Target, DUF433 domain-containing protein from the Terrabacteria group: MTLTVVAETAPLRENDGVMLVGNTRVPLDTVITVFNQGMTAEEIVCRYPSLNLADVYGTISFYLNHQEEVEIYLEKRRRQSQEIRVMNQTRFDSKVLRDRLLARKTDY

Starting binder: PSLKEIASKYAEKAKKMNDKEGYLDLVAEFVDEILDTFGDKLDEKLEKIIKKLINALDDFYLGEIDEALFEKAFEKILAQ

Co-folded model of the target and the binder:
Amino acid sequence: MTLTVVAETAPLRENDGVMLVGNTRVPLDTVITVFNQGMTAEEIVCRYPSLNLADVYGTISFYLNHQEEVEIYLEKRRRQSQEIRVMNQTRFDSKVLRDRLLARKTDY
Amino acid sequence: PSLKEIASKYAEKAKKMNDKEGYLDLVAEFVDEILDTFGDKLDEKLEKIIKKLINALDDFYLGEIDEALFEKAFEKILAQ
């Protein structure tokens, strides 16, 4: 009996333009970011316990074999995420919060 | 409502957001609920807390933390 070698698909699924790892809500972005910061696959699973180790290794393998394509995707994702963070950080300044609090206290 | 109930409510709603504008509206709703629950008056401490809670919800929505980590962050921020 011999081992049959089959091609495995990357453990990624797309949800509304976001690539997610396995059956989790953990994005490809998150795994690759911490991997590039020096985390091992085992440390990644410790930090994100919903991940399984095979999916983390499969995700890293996909990234290493498709670096240019993944980096283009990650740059797009970073711009989208930064837009959301900047909007939320700037639109709830002290004046806006005071106005919203006052409106809620004086509502008839 | 309890801290855990608020965190769970907005985590569930954020999971279902598939567009930027819907999420941004949810954040405004979140801010208003914090003001209703804790805002007898706005001071520097409450402002810092609100900004930290918004960052935690963004982190959850964008996938940088899971629901368990979001609930821990929510509890920690409000305990200070």

All structures and outcomes here are computed rather than measured, with each effect coming from a comparison of predicted interfaces.

## Step 1: Lys41, Asp58 and Tyr61

With arginine in place of the binder's Lys41, glycine in place of Asp58 and histidine in place of Tyr61, predicted binding falls far below that of the reference, the best design so far. The variant cannot be placed reliably on the target. Loop residue Lys41 and helix 3 residue Tyr61 only graze the target in the reference, whereas Asp58, also in helix 3, hydrogen-bonds to the target's Asn88. Glycine forfeits that bond and tends to weaken helices, making it the likeliest suspect.

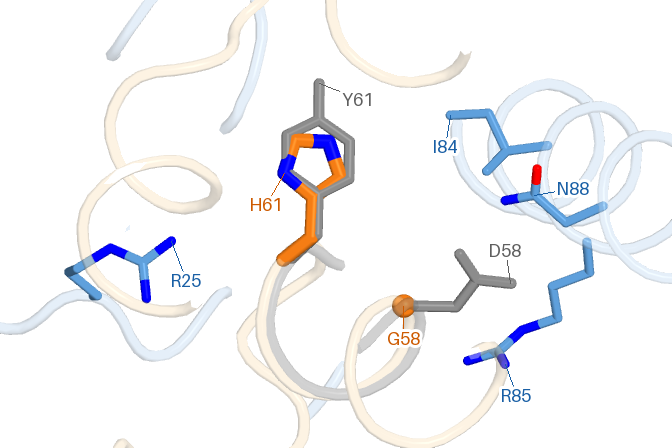
Glycine at 58 and histidine at 61, overlaid on the earlier pose near Arg25, Ile84, Arg85 and Asn88, with old side chains gray, new ones orange and target residues blue. Dashes in these pictures mark polar contacts in a single prediction; some don't hold up in repeat predictions, and the text doesn't count them.

## Step 2: Ala28, Asp36 and Leu62

Tryptophan in place of Ala28, glutamate in place of Asp36 and glutamine in place of Leu62 together appear detrimental to predicted binding. In helix 2, Trp28 reaches the target's Phe92 and Arg100, but Glu36 merely rests against Arg104, where aspartate also forms a salt bridge. In helix 3, Gln62 gains a hydrogen bond to the target's Ser81 and gives up leucine's packing against Arg85. The losses may outweigh the gains.

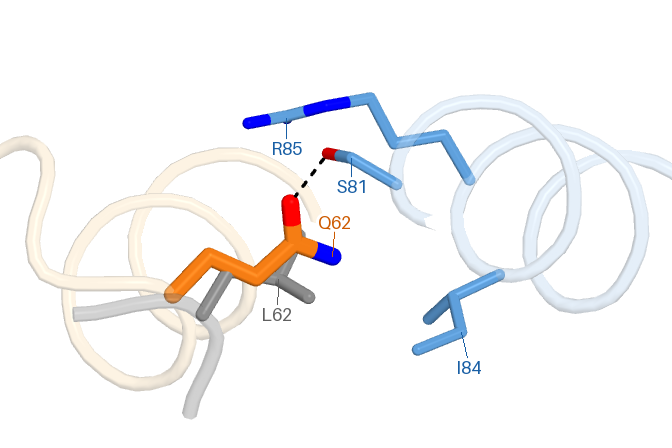
Glutamine in place of Leu62, with the target's Ser81, Ile84 and Arg85.

## Step 3: Asp58

Histidine in place of Asp58: modelled binding deteriorates sharply versus the reference. No dependable binding arrangement emerges, and this time a single replacement is responsible. Aspartate hydrogen-bonds to the target's Asn88 close to the positive Arg85, a setting that probably suits a small carboxylate better than a bulkier, mostly neutral ring.

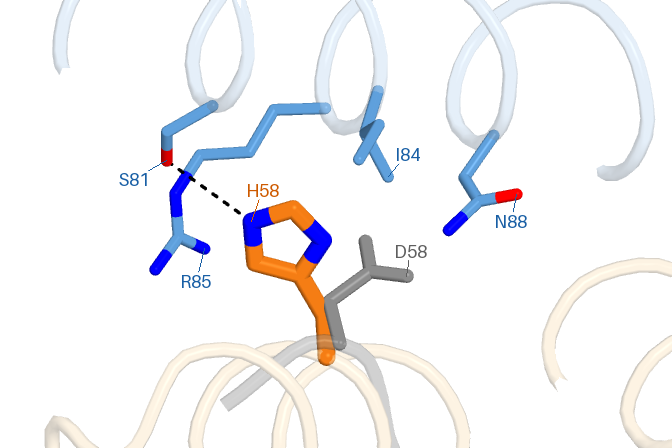
Histidine in place of Asp58, with the target's Ser81, Ile84, Arg85 and Asn88.

## Step 4: Asp32, Phe60 and Leu69

After serine in place of Asp32, threonine in place of Phe60 and phenylalanine in place of Leu69, predicted binding is greatly reduced. The binder's placement becomes uncertain. In the reference, Asp32 in helix 2 forms salt bridges with the target's Arg100 and Arg104, which neutral serine cannot reproduce. Phe60 in helix 3 only brushes the target's Arg25, and Leu69 in helix 4 has no stable contact, though either could matter to the binder's fold.

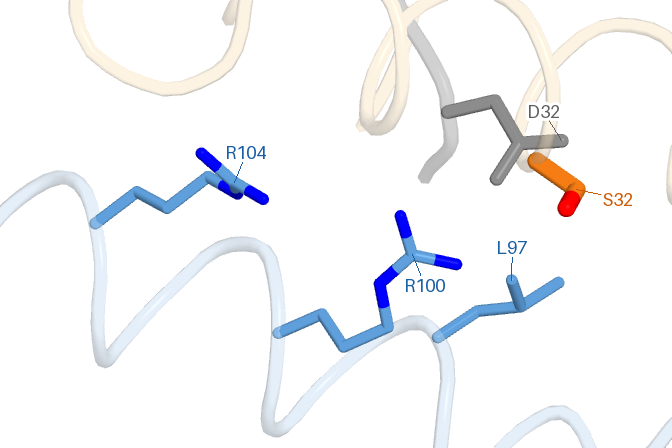
Serine in place of Asp32, with the target's Leu97, Arg100 and Arg104.

## Step 5: Phe60 and Tyr61

Proline in place of Phe60 with glutamate in place of Tyr61 appears severely detrimental to modelled binding. The prediction again finds no trustworthy pose. Both original rings touch the target only lightly, so lost contacts explain little. Proline lacks the backbone hydrogen a helix needs and may distort the end of helix 3.

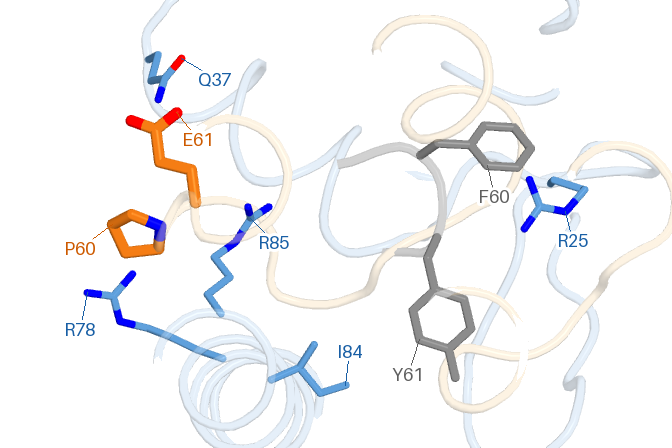
Proline at 60 and glutamate at 61, overlaid on the earlier pose near the target's Arg25, Ile84 and Arg85.

## Step 6: Glu64

Aspartate in place of Glu64: predicted binding improves over the reference. This residue, in the loop after helix 3, keeps its salt bridge to the target's Arg85 and adds a backbone hydrogen bond to Tyr48. Elsewhere, the binder's Met17, Asn18 and Lys20 gain backbone hydrogen bonds to the target's Arg25, Asn15 and Asp16, respectively, while Val27 and Asp36 lose some packing. The shorter side chain may draw the loop closer without sacrificing charge. Asp64 is carried forward.

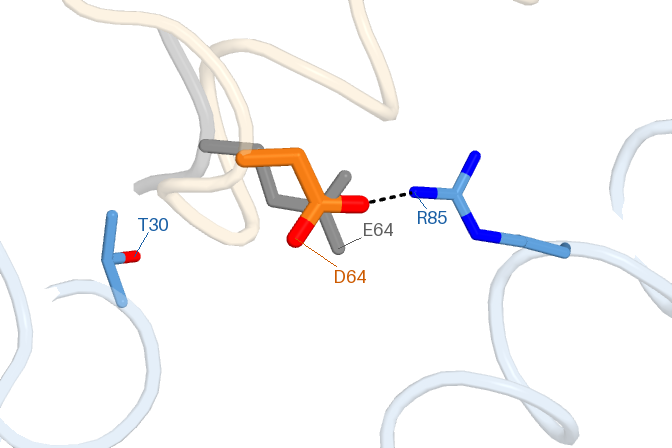
Aspartate in place of Glu64, with the target's Thr30 and Arg85.

## Step 7: Ala14, Asp36 and Leu42

Following tryptophan in place of Ala14, valine in place of Asp36 and valine in place of Leu42, computed binding is much weaker. Trp14 in helix 1 finds no lasting contact. Val36 cannot form a salt bridge with the target's Arg104, and the binder's Asp32 loses its bridge to that arginine too. In the loop after helix 2, Val42 still meets the target's Leu101 but no longer reaches Arg98. This end of the interface seems to loosen as a whole.

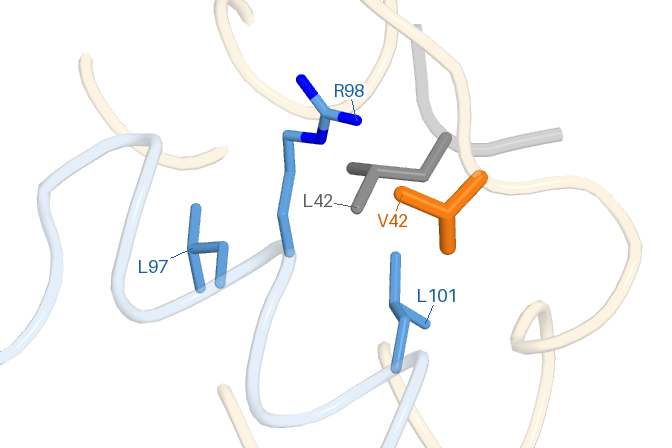
Valine in place of Leu42, with the target's Leu97, Arg98 and Leu101.

## Step 8: Leu62, Asp66 and Leu69

Glutamine in place of Leu62, valine in place of Asp66 and phenylalanine in place of Leu69 appear highly detrimental to predicted binding. The variant has no well-defined position on the target. In the reference, Leu62 lies against the target's Ser81, Ile84 and Arg85, and loop residue Asp66 against Tyr48. Both designs containing Gln62 fare poorly, suggesting a preference for a nonpolar side chain there, but neither isolates it.

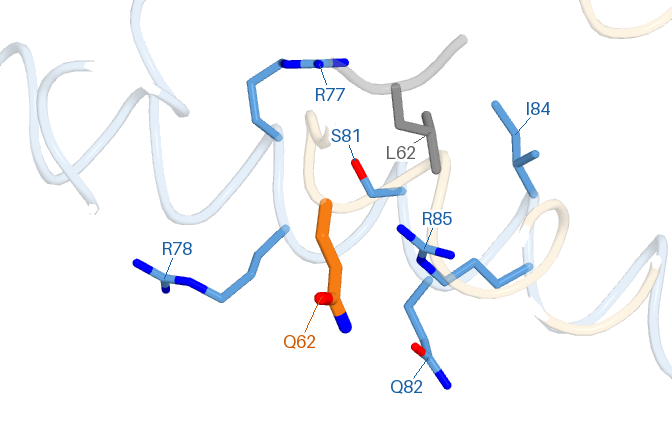
Glutamine in place of Leu62, overlaid on the earlier pose near the target's Ser81, Ile84 and Arg85.

## Step 9: Met17

Glutamate in place of Met17: modelled binding declines versus the reference. In the loop after helix 1, the backbone hydrogen bond to the target's Arg25 disappears, along with those from the binder's Asn18 and Lys20. An acid near an arginine looks attractive, but no salt bridge forms. The replacement may instead shift the loop away.

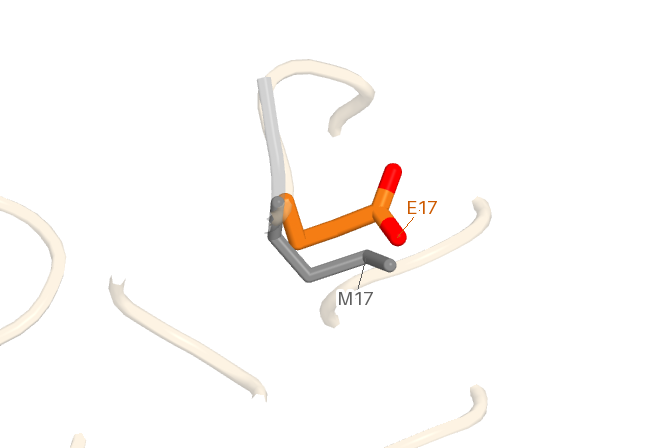
Glutamate in place of Met17, with no target residue close enough to be drawn.

## Step 10: Ala28, Leu42 and Asp66

With glutamate in place of Ala28, tyrosine in place of Leu42 and glutamate in place of Asp66, predicted binding is improved. Where alanine hardly reaches the target, Glu28 forms salt bridges with Arg91 and Arg100 and lies against Phe92. Glu66 keeps the contact with the target's Tyr48, extends to Val26 and hydrogen-bonds to Ser50, including its backbone. Tyr42 touches less than leucine does, and the backbone bonds from binder residues 17, 18 and 20 lapse. The glutamates plausibly supply the gain, but all three replacements are carried forward.

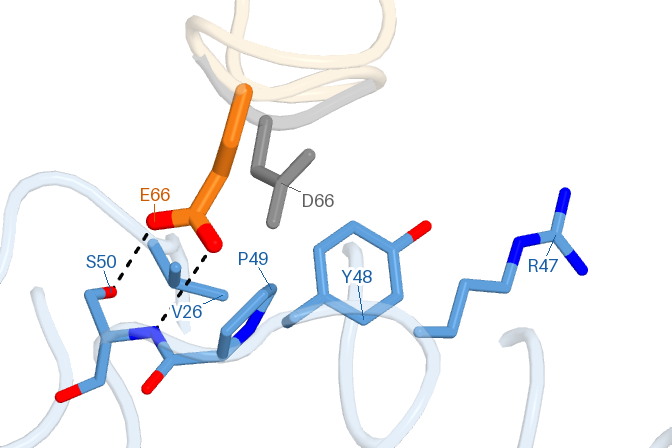
Glutamate in place of Asp66, with the target's Val26, Tyr48 and Ser50.

## Step 11: Tyr61

Phenylalanine in place of Tyr61 appears inconsequential for predicted binding. The ring settles against the target's Ile84, which tyrosine only skims. The binder's Met17 and Asn18 recover their backbone bonds, while Ile50 and Lys51 lose contact with the target's Leu97. The hydroxyl seems dispensable, but the reference keeps Tyr61.

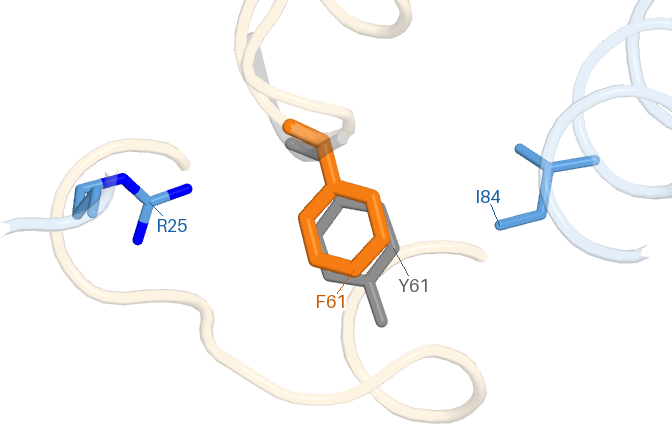
Phenylalanine in place of Tyr61, with the target's Arg25 and Ile84.

## Step 12: Asp32 and Asp58

Serine in place of Asp32 and glutamate in place of Asp58: computed binding deteriorates versus the reference. Ser32 offers only a hydrogen bond to the target's Arg100, instead of salt bridges to Arg100 and Arg104. Glu58 retains the bond to the target's Asn88 and adds a salt bridge to Arg85, although the binder's Ile54 slips off Asn88. The lost charge at 32 is the more obvious cost, but the longer side chain at 58 may contribute.

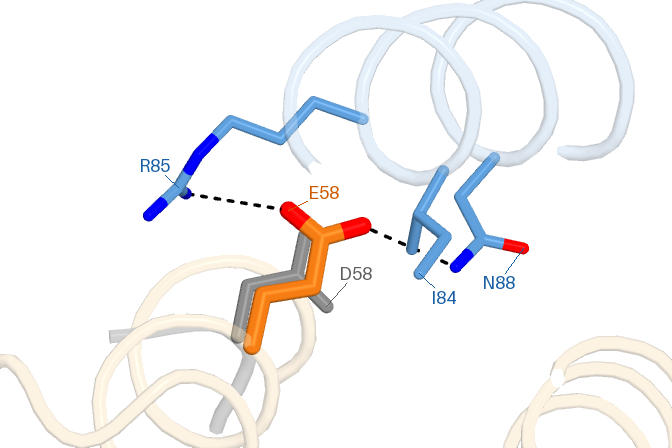
Glutamate in place of Asp58, with the target's Ile84, Arg85 and Asn88.

## Step 13: Lys51 and Phe60

After glutamate in place of Lys51 and tyrosine in place of Phe60, predicted binding is stronger. Tyr60 both hydrogen-bonds to and lies against the target's Arg25, where phenylalanine makes only a backbone bond. The backbone bonds from binder residues 17, 18 and 20 return. Glu51, in helix 3, gives up lysine's contacts with the target's Asp93, Ser94 and Leu97, so any benefit from it is indirect, perhaps a better charge match to this arginine-rich surface. Both replacements join the reference.

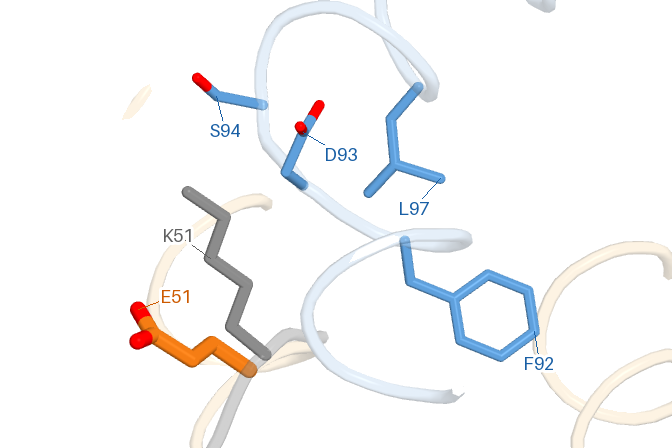
Glutamate in place of Lys51, with the target's Asp93, Ser94 and Leu97.

## Step 14: Glu28 and Glu66

Arginine in place of Glu28 with aspartate in place of Glu66 appears detrimental to modelled binding. Arg28 brings positive charge toward the target's Arg91 and Arg100, and the salt bridges vanish. Asp66 still touches the target's Tyr48 but falls short of Val26 and Ser50. The binder's Asp32 and Leu35 also lose their hold on Arg104. This supports the reading of step 10 without separating the two glutamates.

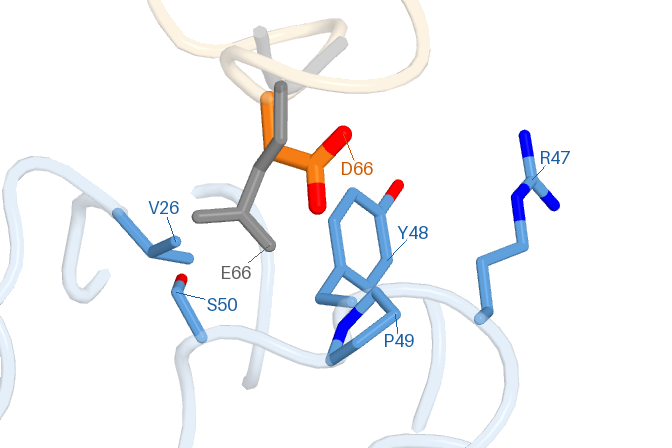
Aspartate in place of Glu66, with the target's Val26, Tyr48 and Ser50.

## Step 15: Lys15 and Gly63

Tyrosine in place of Lys15 and tyrosine in place of Gly63: predicted binding drops far below the reference. Tyr15 in helix 1 leans on the target's Arg25, and Tyr63 preserves the backbone bond to Thr30. However, Arg25 exchanges its hydrogen bonds with the binder's Met17 and Tyr60 for a salt bridge with Asp64. The contacts alone do not explain so large a drop. The turn after helix 3 may need glycine's small size and backbone freedom.

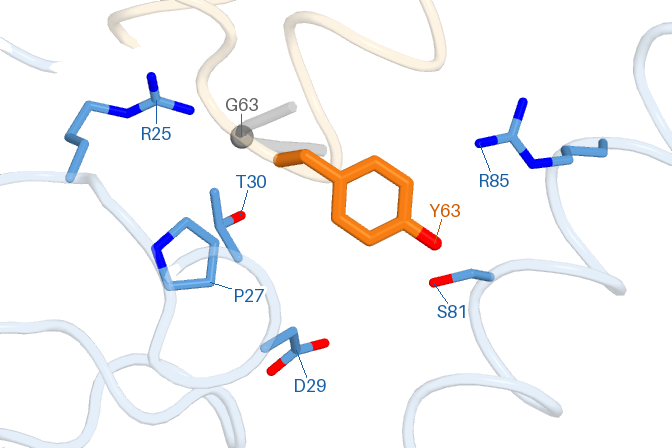
Tyrosine in place of Gly63, with the target's Arg25, Pro27 and Thr30.

## Step 16: Tyr23, Glu47 and Tyr60

With serine in place of Tyr23, arginine in place of Glu47 and tryptophan in place of Tyr60, computed binding is greatly reduced. Ser23 in helix 2 loses the ring's contact with the target's Ile84. Arg47 in helix 3 stays against the target's Ser94, but its reversed charge ends the salt bridge to Arg98. Trp60 still lies against the target's Arg25 but hydrogen-bonds to it only through backbone. Any of these losses could contribute.

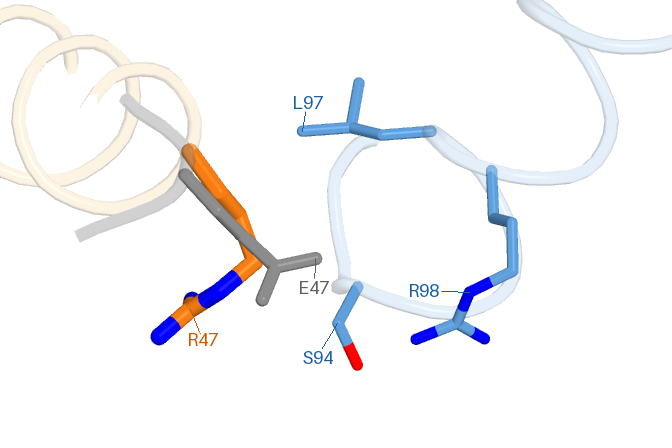
Arginine in place of Glu47, with the target's Ser94, Leu97 and Arg98.

## Step 17: Ile54 and Asp58

Serine in place of Ile54 with isoleucine in place of Asp58 appears strongly detrimental to predicted binding. In helix 3, Ser54 largely loses isoleucine's packing against the target's Asn88 and Phe92. Ile58 touches the target's Ile84 and Asn88 but cannot hydrogen-bond through its side chain. The binder's Asn55 takes over the bond to Asn88, yet Tyr23, Leu24 and Leu35 all lose packing. The polar and nonpolar roles at 54 and 58 do not seem interchangeable.

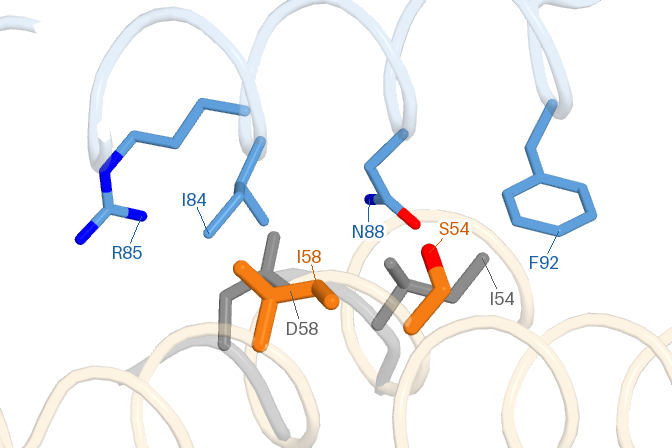
Serine at 54 and isoleucine at 58, with the target's Ile84, Arg85, Asn88 and Phe92.

## What the predictions favor

The best design comes from step 13. It carries Glu28, Tyr42, Glu51, Tyr60, Asp64 and Glu66, and is predicted to bind far better than the starting binder, with a confidently modelled interface.

Final binder: PSLKEIASKYAEKAKKMNDKEGYLDLVEEFVDEILDTFGDKYDEKLEKIIEKLINALDDYYLGDIEEALFEKAFEKILAQ

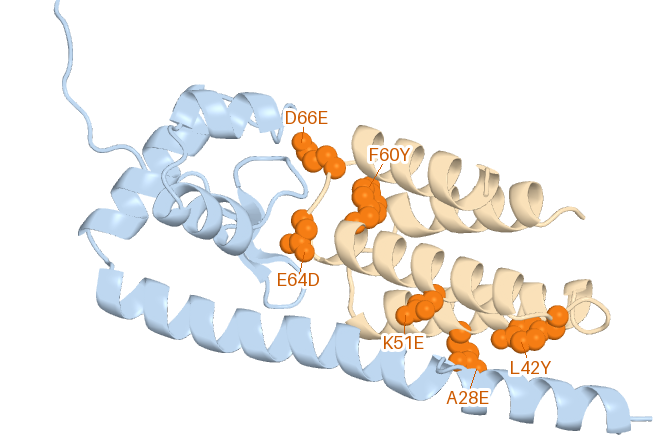
The final complex, with the target pale blue, the binder pale orange and side chains that differ from the start as orange spheres.

The predictions favor a nonpolar strip flanked by acids. The binder's Tyr23, Leu24, Val27, Val31, Leu35, Ile50, Ile54 and Leu62 cover the target's helical surface from Ser81 to Leu101, with Phe92 at its center. Several are never varied, so their importance is inferred from contacts.

Around that strip, acids meet the target's arginines: Glu28 pairs with Arg91 and Arg100, Asp32 with Arg100 and Arg104, Asp36 with Arg104, Glu47 with Arg98, and Asp59 and Asp64 with Arg85. Length seems to matter as well as charge, with aspartate favored at 64 and, less certainly, glutamate at 66 to reach Ser50. No tested alternative improves on Asp58 opposite the target's Asn88. Tyrosine at 60 suits the target's Arg25, and 61 accepts either tyrosine or phenylalanine.

Of the changes to avoid, histidine at 58 and glutamate at 17 are disfavored on their own. Combined replacements also argue against neutralizing or reversing the paired acids, putting polar side chains at 23, 54 or 62, placing proline at 60, and adding bulk at Gly63.